The target is large ribosomal subunit protein bL25 from a Lentisphaerota bacterium.

Target sequence: MSQEIIVKAEPRSTSGSTAARRLRRAGAVPAVLSTLGGESTLLQLNAHDFERTVSQHVSAQLLVTLDVGGKSCMALLREIQRDGITGRITHADFSQIDTARKMRVQIPLILVGEPEGVRTQNGVLEQHLRQIDVACLPSDVVESFTVDVTNLKLGDDITVADLQLGEKFAIHTRPETVVATVAEVKEEVVAAAAVTADAAAAPAQPELSVKKGKAEEDAAAAAAPAAKAKGK

Starting binder: DYFRFSYLRYMIYQYQLRIDRGEFDEQDFRDLLAMIREALRLAEESDNPEMQQYRFYYRNNLRQYLIRYVRYRAQ

A model of the two together, with the target as the first chain:
Amino acid sequence: MSQEIIVKAEPRSTSGSTAARRLRRAGAVPAVLSTLGGESTLLQLNAHDFERTVSQHVSAQLLVTLDVGGKSCMALLREIQRDGITGRITHADFSQIDTARKMRVQIPLILVGEPEGVRTQNGVLEQHLRQIDVACLPSDVVESFTVDVTNLKLGDDITVADLQLGEKFAIHTRPETVVATVAEVKEEVVAAAAVTADAAAAPAQPELSVKKGKAEEDAAAAAAPAAKAKGK
Amino acid sequence: DYFRFSYLRYMIYQYQLRIDRGEFDEQDFRDLLAMIREALRLAEESDNPEMQQYRFYYRNNLRQYLIRYVRYRAQ
């Protein structure tokens, strides 16, 4: 059984960039639902609730049940737009789906295991395809496919043709597409990468605008993890 | 920690998609590397098997993107 994800939405009558900015300031996210009839329905979502829902799933496209003012429909979250500076969700696009028909969806590929070529031959696992385009019934949609790379040796690859996803999924990505490979890494590049990694691991910076020392907002963090609170 | 780890997984994936599409700047690379380092740290330090299973995935990601970043800067 697929896990059901419910997104609450309210219809909205106002549109345009000025109205959208007001919605965002009020803690809402403007959204659009493309219906099966080709019409668009203007929606608004609670920004906090929607962010929490979306950030718990890795899926490139998320299958949800939209609750629009008490009426539910099945929809695919096609796209999320985020502010490049704040990271806030600024817009969401949904497409209504027909539960009785196959649909095209992009599902993430997650590589599992440690390749022999990495473990024993000092190679690097390079993932070239991060999602796969498949057709399946809405009830068969999964959050991700796992691909076992344990047996890959230096110079080996896995292609889309090598994936065994089952009869429920009709693969639309070209079968010769490389999903992942274990490549040899030249020592010069490894040395340069290590220098870059060490710079990131450098000692703590001098700016210590340490927790404000007198703020009460820390109570949530201090109370949850350890029974040990910083007095003062 | 599991909640923060889930958020990192989501954000890492979104940045990976952008970078793979060529829609990025150098800061996006640096942000991705920082997120992968933190996700890897959480996975390696956790007693939770669901987090631990990602340690090789993020080790490989970190290595791959460091190499890509070095090559990106050399151009």

Every structure here, and every gain, loss or tie, was computed rather than measured.

From what the model says, Y7→H/D20→Y/R37→G likely diminished binding. Binder Y7, in the first helix, had rested against target S55, which the smaller histidine only grazed. D20 had formed a salt bridge with target R130 that a neutral tyrosine could not replace, and glycine gave up R37's faint contact with the target. Any of these could have mattered, and the starting binder remained the template, the design on which new swaps were made.

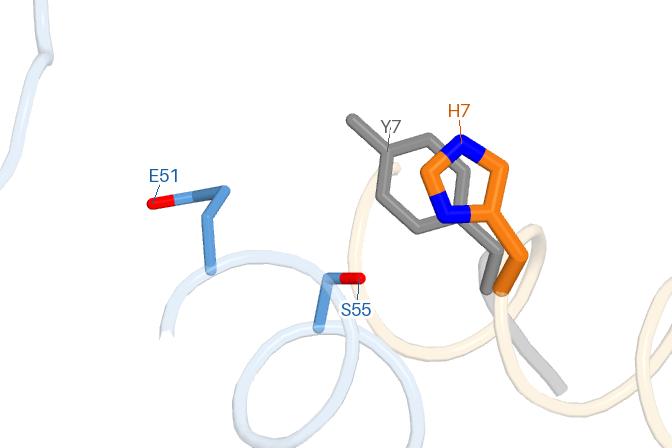
Y7→H near target E51 and S55, with the old side chain gray, the new one orange and target residues blue. The close-ups each come from a single predicted structure, whose polar contacts are dashed; the text goes by what most predictions agree on, which may be fewer bonds.

Variant S6→D/R37→W/I67→M, scored against the target, showed a predicted loss in affinity and was dropped. Binder I67, in the third helix, had sat among target V124, V185 and V189. Methionine lost V185, perhaps because a branched side chain fits that hydrophobic patch better. D6 stayed as peripheral as the serine, W37 found no lasting partner, and the binder moved on the target.

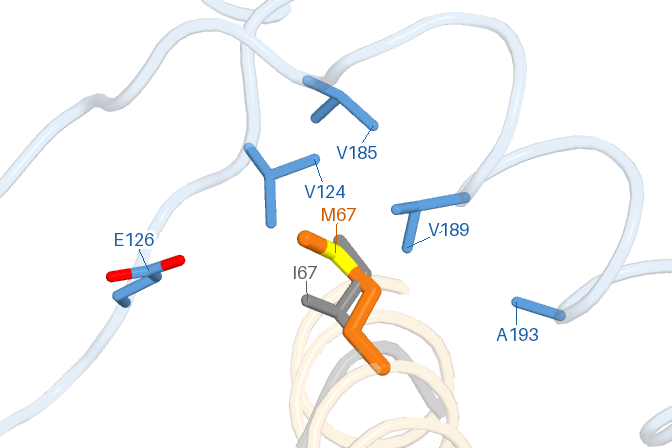
I67→M with target V124, E126, V185, V189 and A193.

What Y13→F produced was tighter predicted binding, and it became the template. Removing the hydroxyl from this first-helix residue cost a hydrogen bond to target Q131 and contact with A60. The ring stayed against target V58 and P108, though, and now also lay along R130 and Q131 as the binder resettled. The site seems to reward nonpolar contact more than that hydrogen bond.

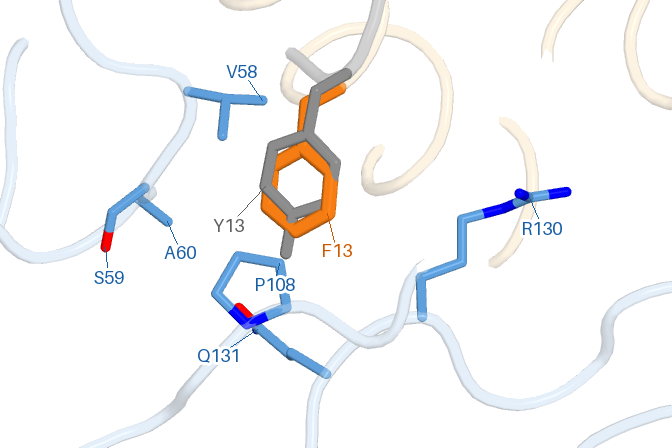
Y13→F among target V58, S59, A60, P108, R130 and Q131.

The model suggested that F3→Y/S6→L/L66→A enhanced binding, so all three swaps were carried forward. Binder position 3 moved from target Q56 to R52, while L6 offered Q56 more nonpolar surface than serine had. In the third helix, A66 touched target A193 and A197 where leucine had touched T196 and A197. New contacts appeared too: binder R9 with the Q56 backbone, R37 with D198 and L62 with A197. A smaller residue may have let the helices nestle closer, but no swap was tested alone.

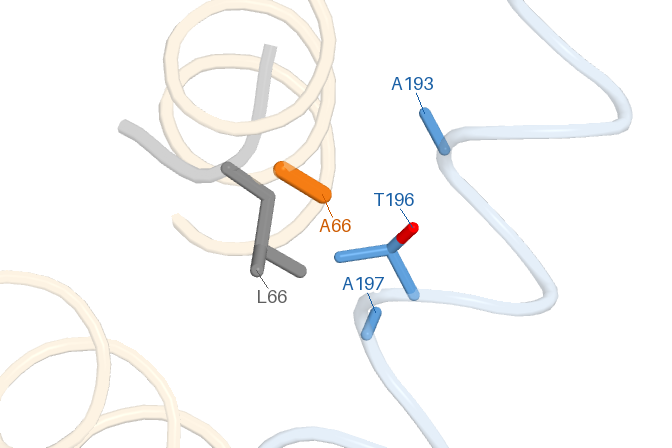
L66→A facing target A193, T196 and A197.

Variant M11→I/F13→Y/Q16→R came out with a large predicted loss in affinity and was discarded. Binder position 11 stayed off the interface. Y13 hydrogen-bonded to the backbone of target R130, but restored the residue that had already fared worse than phenylalanine. R16 reached target Q127 while putting a positive charge beside R130, a plausible source of repulsion. Binder Q64 and Y65 also lost contacts in that region.

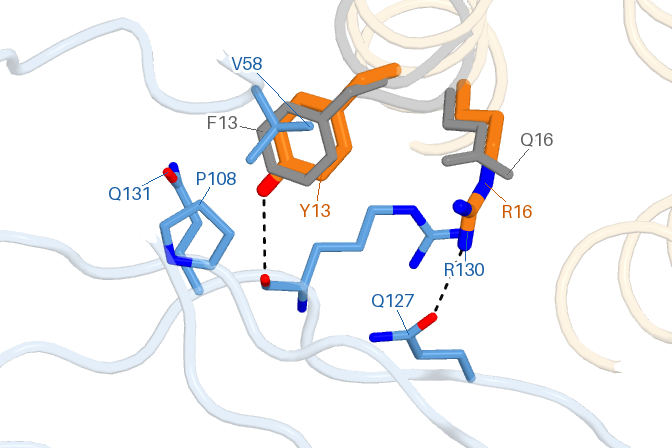
F13→Y/Q16→R with target V58, P108, Q127, R130 and Q131.

What Q16→M produced was essentially unaltered predicted binding, so the template stood. Glutamine and methionine both lay against target R130. They are uncharged and similar in length, and apparently either could cover the arginine's side chain.

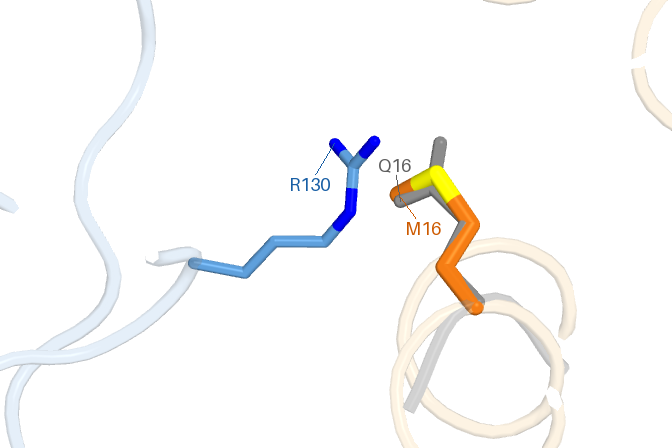
Q16→M beside target R130.

Going by the model, R4→Y/L33→E/R37→G likely diminished binding a great deal, and it was not kept. Binder Y4 only brushed target V210, and position 33 only brushed A200 before and after. The clearest change was in the second helix, where R37 had by now been hydrogen-bonding to the backbone of target A197 and D198 and leaning on D198 and A201. Glycine lost all of that and also tends to weaken helices, making it the leading suspect.

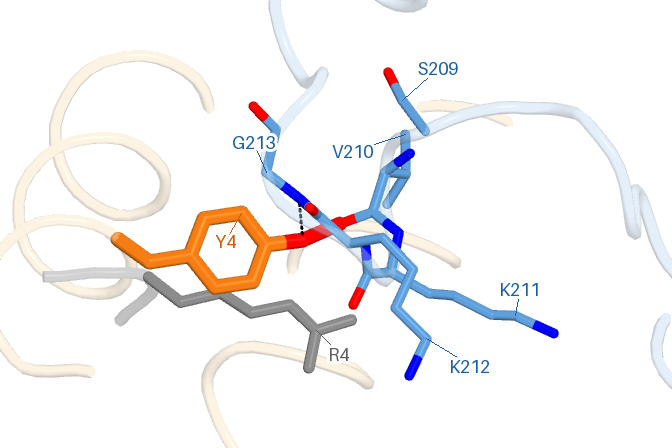
R4→Y near target S209, V210, K211, K212 and G213.

Variant F13→M/Q16→M/A66→L showed no real change in predicted affinity and left the template in place. Binder M13 held target V58 but let go of P108 and R130, while M16 still lay along R130. L66 returned to target T196 and A197, and the R37 contact with D198 and the L62 contact with A197 disappeared. The thinner contacts do not explain the tie, which cautions against crediting A66 alone for the earlier gain.

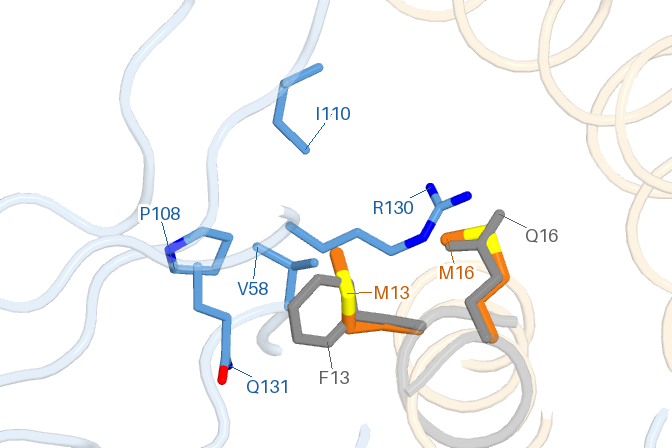
F13→M/Q16→M with target V58, P108, I110, R130 and Q131.

A74→R also produced about the same predicted binding and was not adopted. Near the binder's C-terminus, alanine had made no lasting contact, whereas arginine formed a salt bridge with target E188. Exposed salt bridges often add little because water competes for both charges. Binder R37 also lost contacts with target A197 and D198, which may have offset any benefit.

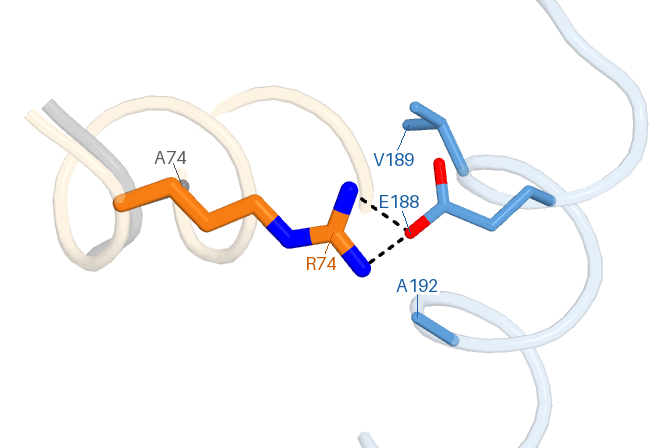
A74→R near target E188, V189 and A192.

From what the model says, M35→Y/R63→I/Q64→I likely diminished binding, and the template stayed. Binder position 35 was away from the target. In the third helix, R63 and Q64 had hydrogen-bonded to the backbone of target G123 and Q127, respectively. Both isoleucines touched target V124, and I63 reached V190, but neither side chain could hydrogen-bond. Burying backbone groups without partners may have cost more than the hydrophobic contact returned, and binder Y57 also slipped off target I110.

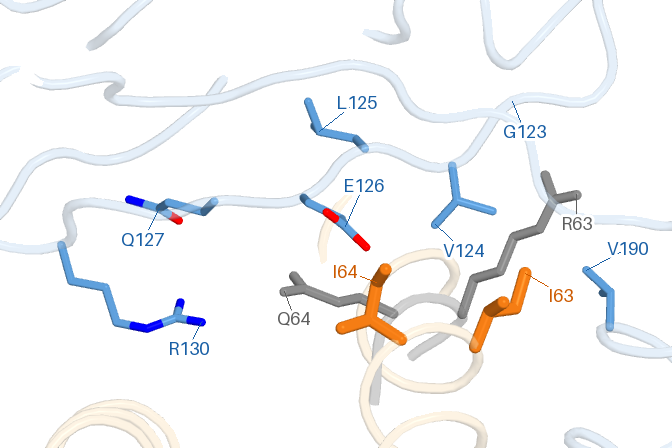
R63→I/Q64→I along target G123 to Q127, with R130 and V190.

Variant M11→K/F13→M/V70→L, scored against the target, gave roughly no change in predicted affinity and was set aside. Binder position 11 again made no lasting contact. M13 kept target V58 and R130 but lost P108, and L70 covered the same A192, A193 and T196 as valine. Positions 13 and 70 both seemed to tolerate another hydrophobic side chain.

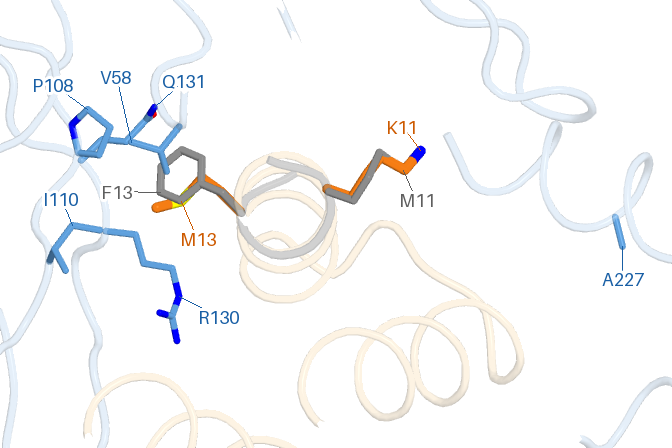
M11→K/F13→M with target V58, P108, I110, R130, Q131 and A227.

What R9→M/Q64→E/I67→R produced was much weaker predicted binding, so it went no further. Binder M9 touched target V58 but gave up arginine's hydrogen bond to the Q56 backbone and its salt bridge with E143. E64 kept its contacts and added a salt bridge with target R130. R67 paired with target E126 and E188, abandoning V124, V185, V189 and A193. The new charge pairs probably could not make up for leaving that hydrophobic patch and losing R9.

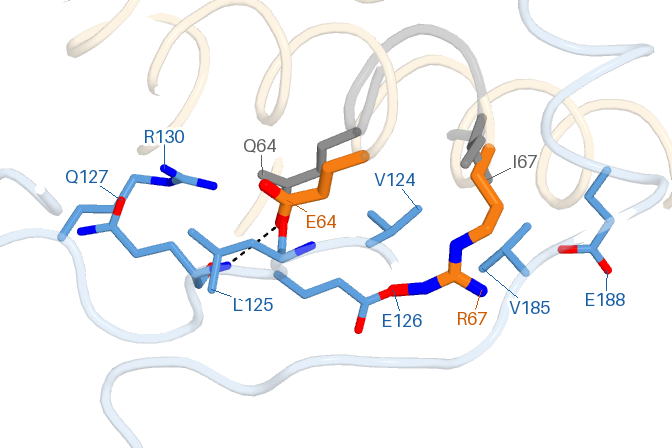
Q64→E/I67→R with target V124 to Q127, R130, V185 and E188.

The model indicated that Y57→S/R63→L/Q64→R sharply diminished binding, and the template was again retained. Binder Y57 had covered target I110 and L111, which serine was too short to reach. L63 touched target V124 and V190 without the hydrogen bond to G123. R64 gained a salt bridge with target E126 but lost the Q127 backbone, and binder I67 came away from V124 and A193. The loss of hydrophobic cover is a likely contributor.

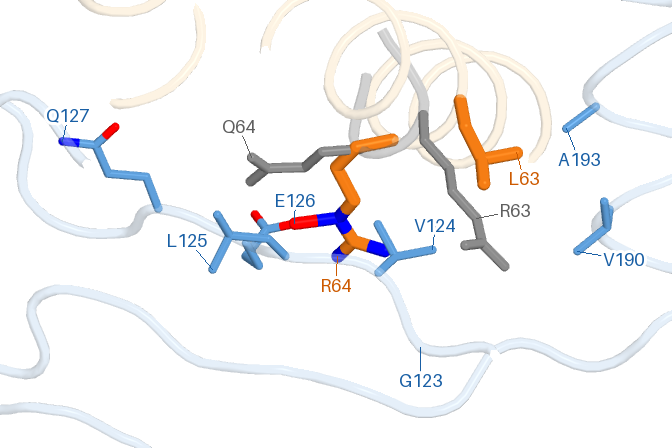
R63→L/Q64→R along target G123 to Q127, with V190 and A193.

Variant Q16→M/E44→R/F56→L showed a predicted gain in affinity and became the template. Binder M16 lay against target R130, L56 met G113 and E114 as phenylalanine had, and R44 stayed off the interface. As the binder shifted, its R59 formed a salt bridge with target E114, while R63 lost its hydrogen bond to G123. Since Q16→M alone had been neutral, the gain probably involved the other swaps. The smaller leucine may have made room for R59, or R44 may have acted through overall charge.

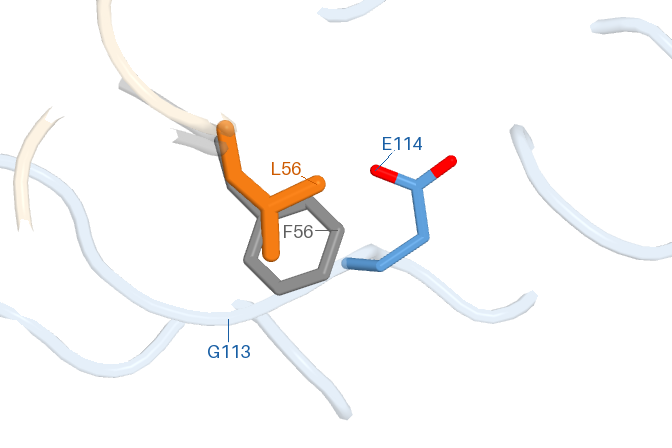
F56→L against target G113 and E114.

What L6→Q/Y10→F/N61→M produced was far weaker predicted binding, and it was rejected. Binder Y10 had lain against target V54, S55 and R82 and hydrogen-bonded to R82. Phenylalanine merely skimmed V58 and S59, suggesting that this hydroxyl helped hold the ring in place. Q6 hydrogen-bonded to the target Q56 backbone while binder R9 lost its own bond there, and M61 lost asparagine's faint contacts. The three swaps were never separated, so blaming F10 is an inference.

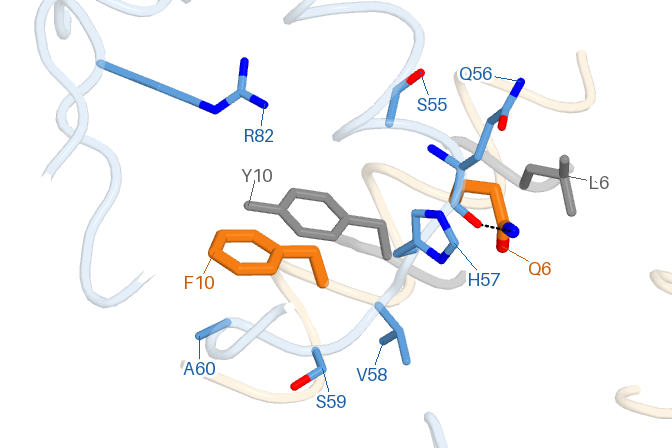
L6→Q/Y10→F with target S55 to A60 and R82.

The best design overall carried F3→Y/S6→L/Y13→F/Q16→M/E44→R/F56→L/L66→A. It was predicted to bind far better than the start, with a confidently modelled interface.

Final binder: DYYRFLYLRYMIFQYMLRIDRGEFDEQDFRDLLAMIREALRLARESDNPEMQQYRLYYRNNLRQYAIRYVRYRAQ

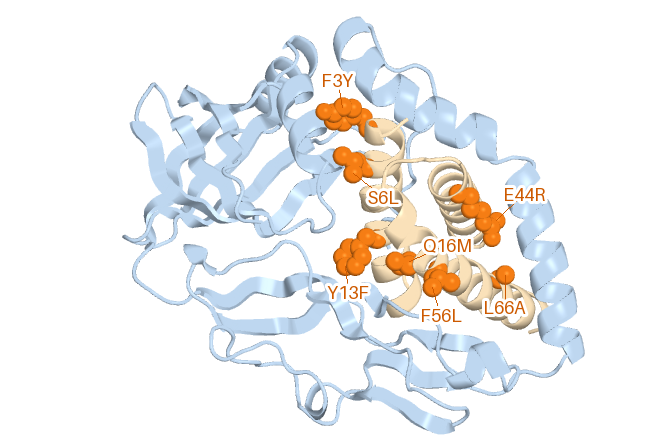
The final complex, with the target pale blue, the binder pale orange and side chains changed from the start as orange spheres.

The predictions favored an interface carried by the binder's first and third helices. In the first, they favored tyrosine at 10 against target V54, S55 and R82, and a hydrophobic residue at 13 against V58 and P108, where phenylalanine beat tyrosine and methionine seemed tolerated. Binder R9 paired with target Q56 and E143. Around target R130, the preferred arrangement was an uncharged residue at 16 and aspartate at 20.

In the third helix, the predictions favored Y57 over target I110 and L111, I67 in the V124, V185 and V189 patch, and a hydrophobic residue at 70 against A192 and A193. Polar partners suited the sites in between, with binder Q64 at the target Q127 backbone and R59 at E114. The best design also kept R63 against target V124 and the second helix's R37 against A201.

The changes to avoid, mostly inferred from combined swaps, were a positive charge beside target R130, a charged residue at binder 67, a small one at 57, hydrophobic replacements at 63 and 64 together, and removal of R37 or the Y10 hydroxyl. An added salt bridge was not in itself enough to improve predicted binding.